A glutamate juts from a helix on the surface we are looking at, a short way from an exposed strand of isoleucine and valines. That surface belongs to an ATP-binding protein from Actinomycetes, possibly just one domain of it, and our binder is a nanobody of 124 residues.

Here is the target: MEIKIGVRHIGRELNVETEESAEEIEGSLRDALCTEGGIVVINATKGRRILLPAAQIAYLELATKHPRTVGFGFSGGSD

And here is the starting nanobody: QVQLVESGGGLVQAGGSLRLSCAASRRTFHIAAMAWFRQAPGKEREFVAKIRWNSGSTTYGDSVKGRFTISRDKGKNTVYLQMDSLKPEDTAVYYCAATSLFGSTNSEEDYAYWGQGTQVTVSS

Here is the predicted structure of the unmutated complex.
């Protein structure tokens, strides 16, 4: 799964590939935001560990398995 | 700053049960999860189970699913591991660990605080 990370005050978006589930990442973010000084860890491929102070996360985009290489994939969708 | 103290280890016959406890003697900045790891002689340390501190949601290693149950008592800063249907292959030193990091936290590198370990020996 590809994750796009927006960090406050940083114009560049981080792109991260992970084997972690979207559900676990969503739950981790929710828990961290309810905690003063909460830190989220994302274990990316190639042994990378991304540590994010929850207060500095602007957004996380959890990509679908079927991203289009050009333009947005959206409601083409019968199935 | 955090001391983790395990108890409940010992010798048990195959098919038997043990319950491990681990108490945190001082609070860390914040406990996000607590977990159990184990290490058998000549093997790498293996993830056994974790519990997310706030939600109580649990994750188990494949080799212990259905046999082990992790639980916690937030008021006592204590995590428990109920081990049922024990097999000789469960023989190991069991380590309690704690982390302030929110995430999948299934790897030992995600845990900053460790107990000294307690021996569990399962005889055939």
């Amino acid at each position: 799964m590809e994750i796009k990370i927006g960090v406050r005050h940083i114009g560049r978006e981080l792109n991260v590939e992970t084997e972690e589930s979207a559900e676990e990442i969503e739950g981790s973010l929710r828990d961290a935001l309810c905690t003063e000084g909460g830190i989220v860890v994302i274990n990316a491929t190639k042994g990378r560990r991304i540590l994010l102070p929850a207060a500095q996360i602007a957004y996380l985009e959890l990509a679908t398995k079927h991203p289009r290489t050009v333009g947005f994939g959206f409601s083409g969708g019968s199935d | 700053q955090v001391q983790l103290v395990e108890s409940g280890g010992g010798l048990v016959q195959a098919g038997g049960s043990l319950r491990l406890s681990c108490a945190a003697s001082r609070r860390t900045f914040h406990i996000a999860a607590m977990a159990w790891f184990r290490q058998a002689p000549g093997k790498e340390r293996e993830f056994v189970a974790k519990i997310r501190w706030n939600s109580g949601s649990t994750t188990y290693g494949d080799s212990v699913k259905g046999r082990f149950t992790i639980s916690r008592d937030k008021g006592k800063n204590t995590v428990y591991l109920q081990m049922d249907s024990l097999k000789p292959e469960d023989t190991a030193v069991y380590y309690c660990a704690a982390t302030s990091l929110f995430g999948s936290t299934n790897s030992e590198e995600d845990y900053a605080y460790w107990g000294q370990g307690t021996q569990v020996t399962v005889s055939s």

Every structure and every verdict on binding you will hear is computed, and none is measured. Numbering runs sequentially along each chain, without an antibody scheme.

Our glutamate is the target's E24, and its helix continues through S28, D31 and A32. A loop carrying T35 to G38 leads into the strand I39, V40 and V41, with N43 and R49 nearby. The nanobody meets this site mainly through CDR3, while CDR2 faces the helix.

We begin with T105L in CDR3, where the threonine only grazes the target's V41. The change is predicted to be helpful, and we keep it. Leucine also just grazes V41, but the nanobody's F102 gains contact with target V40, while F102 and R52 both let go of target S28. The loop may settle a little differently, though the contacts offer no clear explanation.

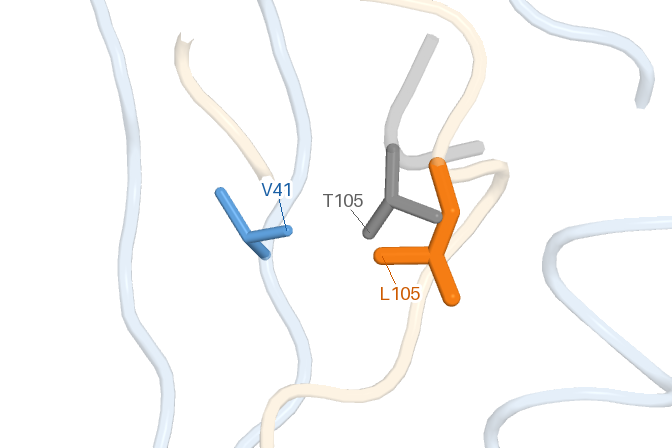
T105L beside target V41, with the old side chain in gray, the new one in orange and the target in blue. Only one of the repeated predictions is pictured each time, with dashes for its possible hydrogen bonds; only those that persist from model to model count as bonds in the text.

The second trial combines H30R/F102V/N106Y. H30, in CDR1, brushes target T35, and N106, in CDR3, brushes E24. F102 lies against the target's D31, A32, T35, G38, I39 and V40, and its backbone hydrogen-bonds to that of I39 and V41. Computed binding goes down sharply. No reliable bound arrangement emerges, and with three changes at once we cannot yet assign blame.

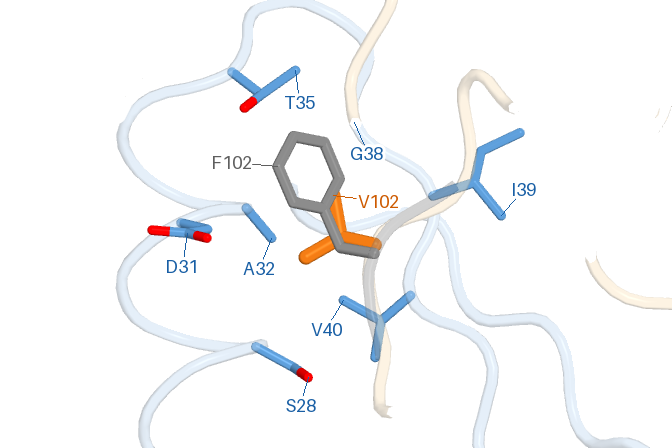
F102V with target S28, D31, A32, T35 and G38 to V40.

Next comes E108P, at a CDR3 position with no lasting contact with the target. This is predicted to be harmless, but it brings no gain and we leave it behind. Proline makes no lasting contact either, so the interface seems indifferent to the swap.

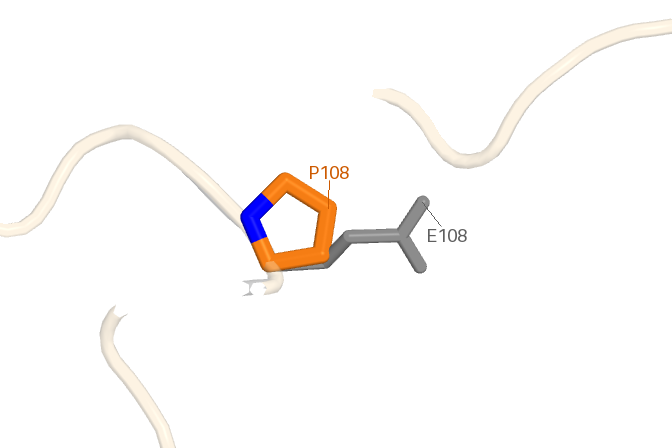
E108P, with no target residue near enough to draw.

Now take F102V alone, replacing the ring that lies between the target's helix and strand. The modelled interaction gets much weaker. The nanobody has no dependable placement, so this change would suffice to account for the second trial. Valine is hydrophobic too, but probably too short to span that space.

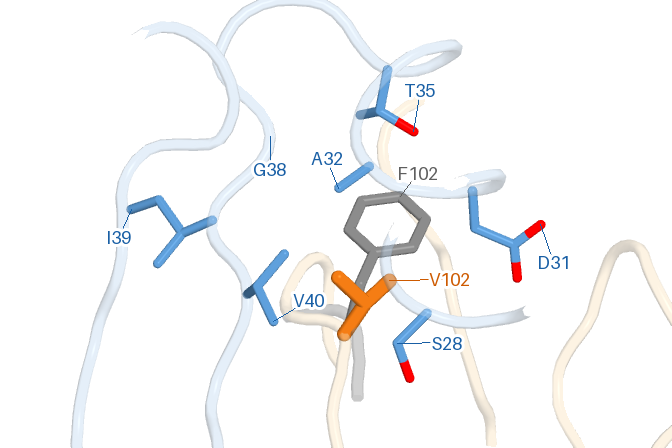
F102V among target S28, D31, A32, T35 and G38 to V40.

Two residues along, S104G removes a serine that rests against target E20 and E24. The result is far inferior by the score. Glycine makes only glancing contact with E20, E24 and V41. Lost packing and a floppier CDR3 backbone are both plausible causes.

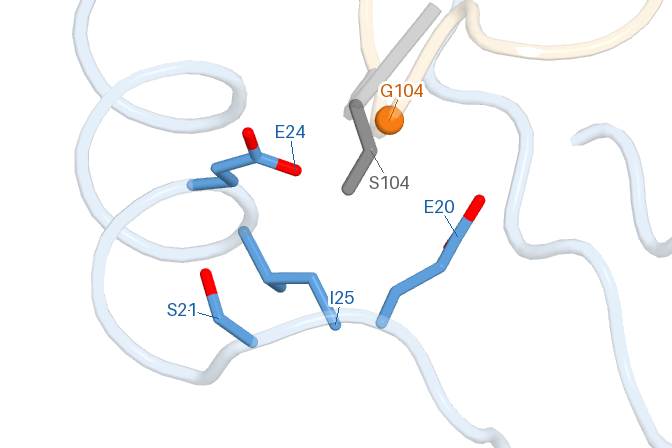
S104G near target E20, S21, E24 and I25.

The sixth trial is H30R/R52Y/N106Y. H30 and N106 have their light contacts with target T35 and E24, and R52, in CDR2, forms a salt bridge with E24. Computed binding goes up, and all three changes are carried forward. R30 hydrogen-bonds to the backbone of target E36, Y52 only skims E24, and Y106 both packs against E24 and hydrogen-bonds to it. The nanobody's F102 also regains target S28. A tyrosine can cover a glutamate's carbon stem while bonding to its tip, which may offset the lost salt bridge, but the three changes share the credit.

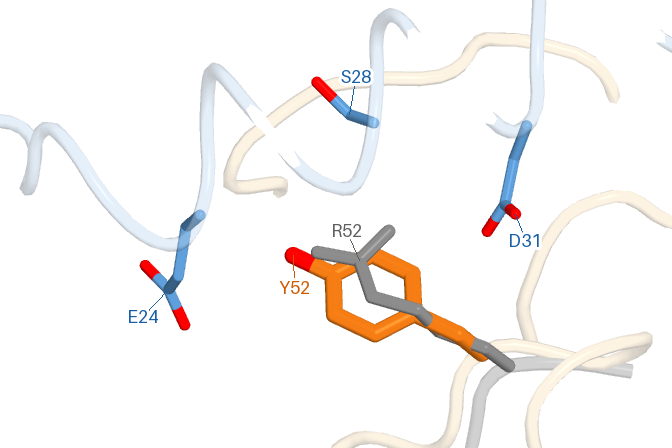
R52Y facing target E24, S28 and D31.

On that new base we try A32G/Y52R/F102V. The nanobody's own A32, in CDR1, has no stable target contact, Y52 skims E24, and F102 sits between helix and strand. The combination is predicted to be very harmful. No convincing complex forms, and since F102V can do that alone, we learn little about the other two.

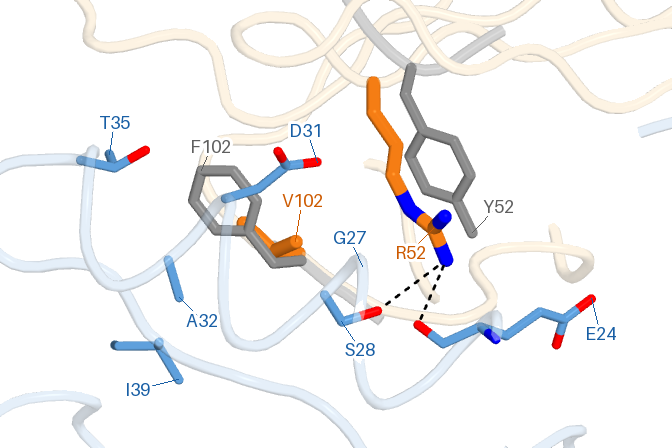
F102V and Y52R with target residues including E24, S28, A32 and I39.

Then we have L101V/F102L/Y106H, all in CDR3. L101 leans on target I39 and V41, F102 occupies its usual place, and Y106 holds E24. The modelled interaction becomes far weaker, with no trustworthy placement to inspect. Each side chain shrinks, and losing the phenylalanine is a likely cause, although leucine there is never tested alone.

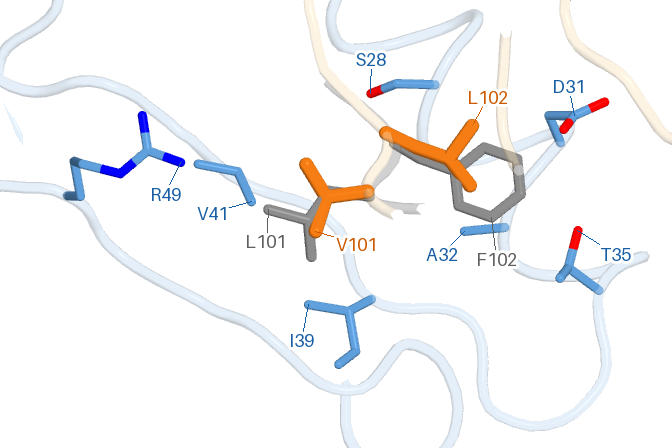
F102L and L101V with target residues including A32, I39, V41 and R49.

F102V by itself is next, now in the best design so far, where the ring reaches from target S28 to V40. Computed binding drops steeply, and the binding position is again uncertain. The changes from the sixth trial apparently cannot make up for the ring.

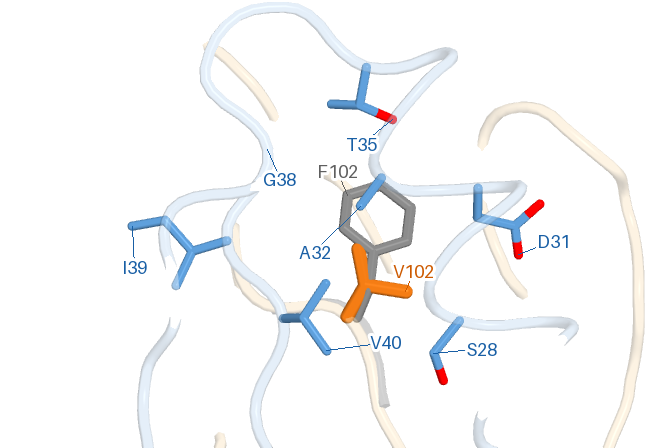
F102V beside target S28, D31, A32, T35 and G38 to V40.

F102N puts a polar amide in place of that ring, against the same target residues. By the score, it is greatly inferior. The prediction settles on no firm complex, presumably because asparagine is both smaller and poorly suited to nonpolar neighbours like I39 and V40.

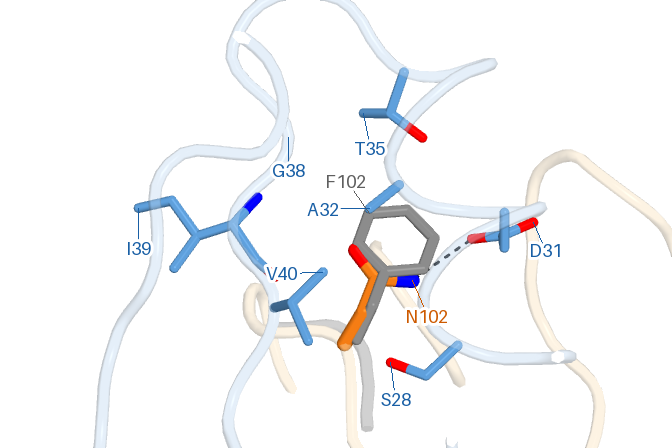
F102N with target S28, D31, A32, T35 and G38 to V40.

F102E brings a negative charge to the spot where the ring touches target D31, A32 and I39. This is predicted to be severely harmful, and it too leaves no credible docking. A carboxylate would probably be costly to bury, especially next to D31.

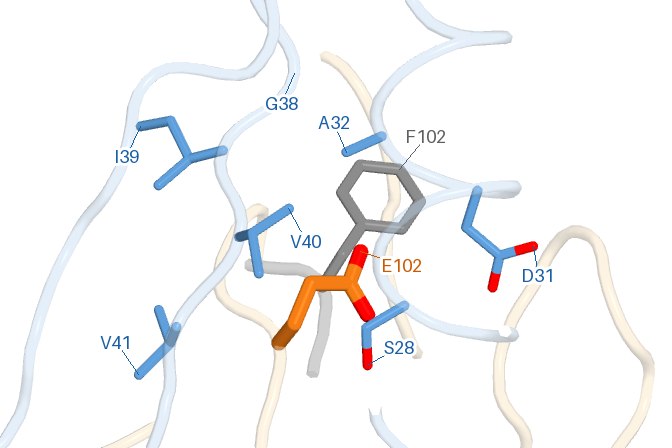
F102E with target S28, D31, A32 and G38 to V41.

We move to CDR2 for T59R, where the threonine hydrogen-bonds to target E24. The modelled interaction gets stronger, and this becomes the best design so far. Arginine forms a salt bridge with E24, and the nanobody's Y52 now hydrogen-bonds to it as well. A long, positive side chain seems a good match for this acid.

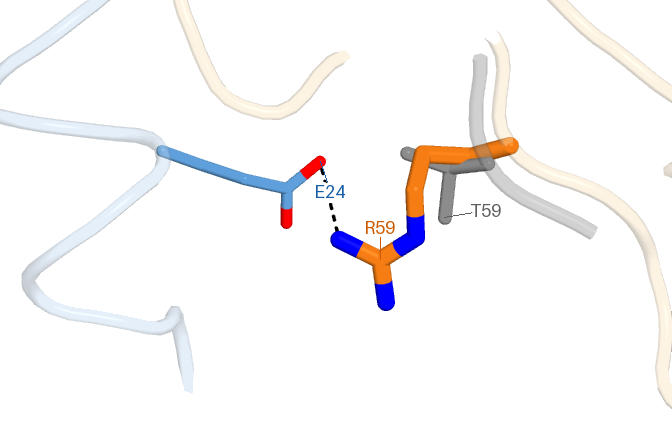
T59R and target E24.

Y106P replaces the tyrosine that lies against target E24 and bonds to it. Computed binding goes down a long way. Proline rests on target E20 and N43 instead, while the nanobody's R59 adds a salt bridge to target E23 and packs on E24, and S104 bonds to E24. Those new contacts do not compensate, perhaps because the ring is gone and proline constrains the loop into a different shape.

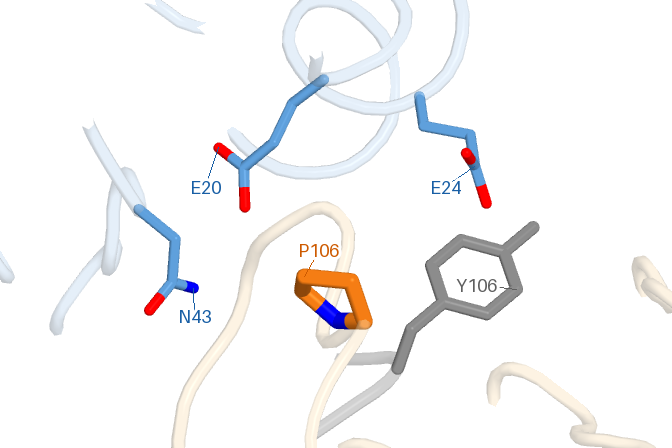
Y106P with target E20, E24 and N43.

Now consider G103D/S104N/D110N in CDR3. G103 hydrogen-bonds through its backbone to target S28, S104 rests on E20, and D110 has a hydrogen bond to N43 and a salt bridge with R49. The trio is far inferior by the score. D103 takes over N43 and R49 and touches V41, but sits near the like charge of E20. N104 bonds to S28 and the E24 backbone, and N110 has just a hydrogen bond to R49. CDR2 shifts toward target D31 and T35, and the nanobody's K50, Y52 and R59 all lose their bonds to E24. That rearrangement probably explains the loss, though we cannot pin it on one change.

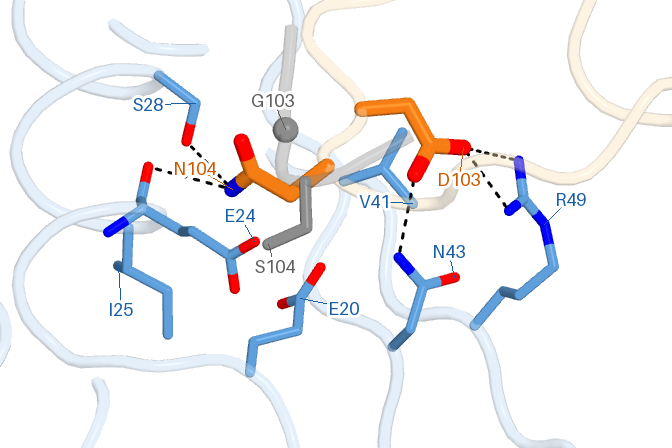
S104N and G103D with target residues including E20, E24, S28, N43 and R49.

With F102A, the ring between the target's helix and strand is cut back to a methyl group. The modelled interaction weakens greatly, and no bound geometry can be trusted. Alanine would presumably leave most of that space empty.

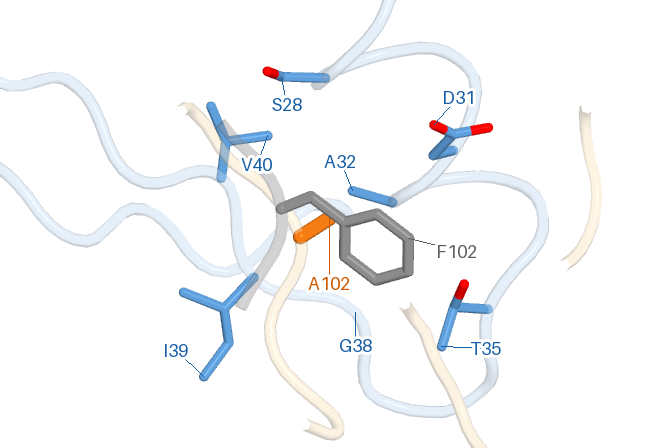
F102A with target S28, D31, A32, T35 and G38 to V40.

We also try F102V with R59 in place, the ring still touching the same stretch from target S28 to V40. It is predicted to be very harmful here too. The nanobody again finds no assured placement, which suggests that a better grip on E24 cannot replace the ring.

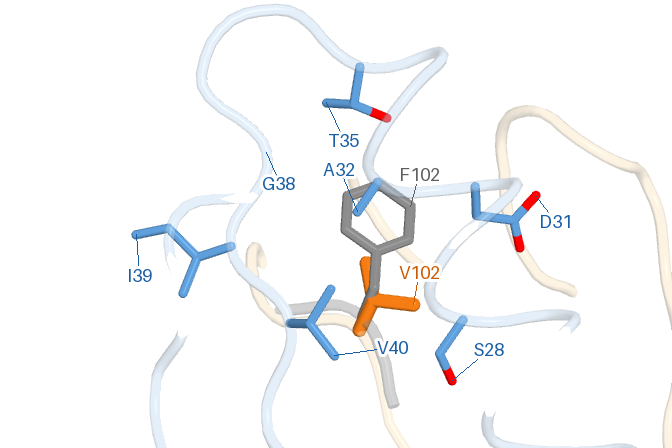
F102V against target S28, D31, A32, T35 and G38 to V40.

The best design overall is therefore the one from the twelfth trial, carrying H30R/R52Y/T59R/T105L/N106Y. Its computed binding is far above that of the start, and its predicted interface is moderately confident.

Here is its sequence: QVQLVESGGGLVQAGGSLRLSCAASRRTFRIAAMAWFRQAPGKEREFVAKIYWNSGSTRYGDSVKGRFTISRDKGKNTVYLQMDSLKPEDTAVYYCAATSLFGSLYSEEDYAYWGQGTQVTVSS

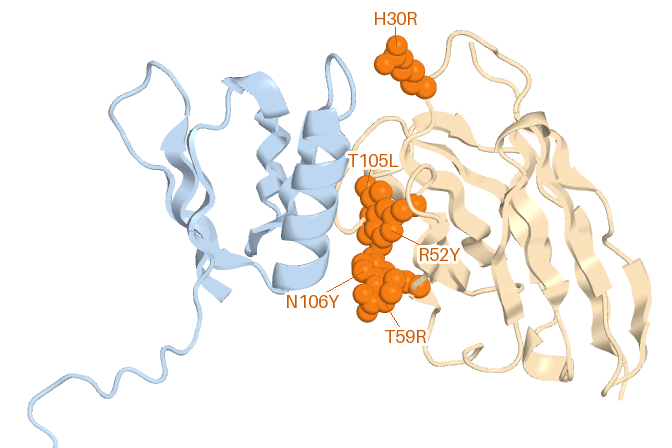
The final complex, with the target in pale blue, the nanobody in pale orange and the changed side chains as orange spheres.

So what does this target want? Above all, the predictions favor phenylalanine at nanobody position 102, filling the space between helix and strand while its backbone pairs with target I39 and V41. They favor surrounding target E24 with positive charges and tyrosines, here K50, R59, Y52 and Y106. Leucine is preferred to threonine at 105, for unclear reasons.

The best model also keeps the nanobody's hydrophobic L101 on I39 and V41, G103 bonded to S28, S104 on E20, E109 against R49 and the acidic D110 at N43 and R49, though of these only S104 is tested alone. The predictions argue against smaller, polar or acidic side chains at 102, glycine at 104, proline at 106, and combinations that pull CDR2 away from E24.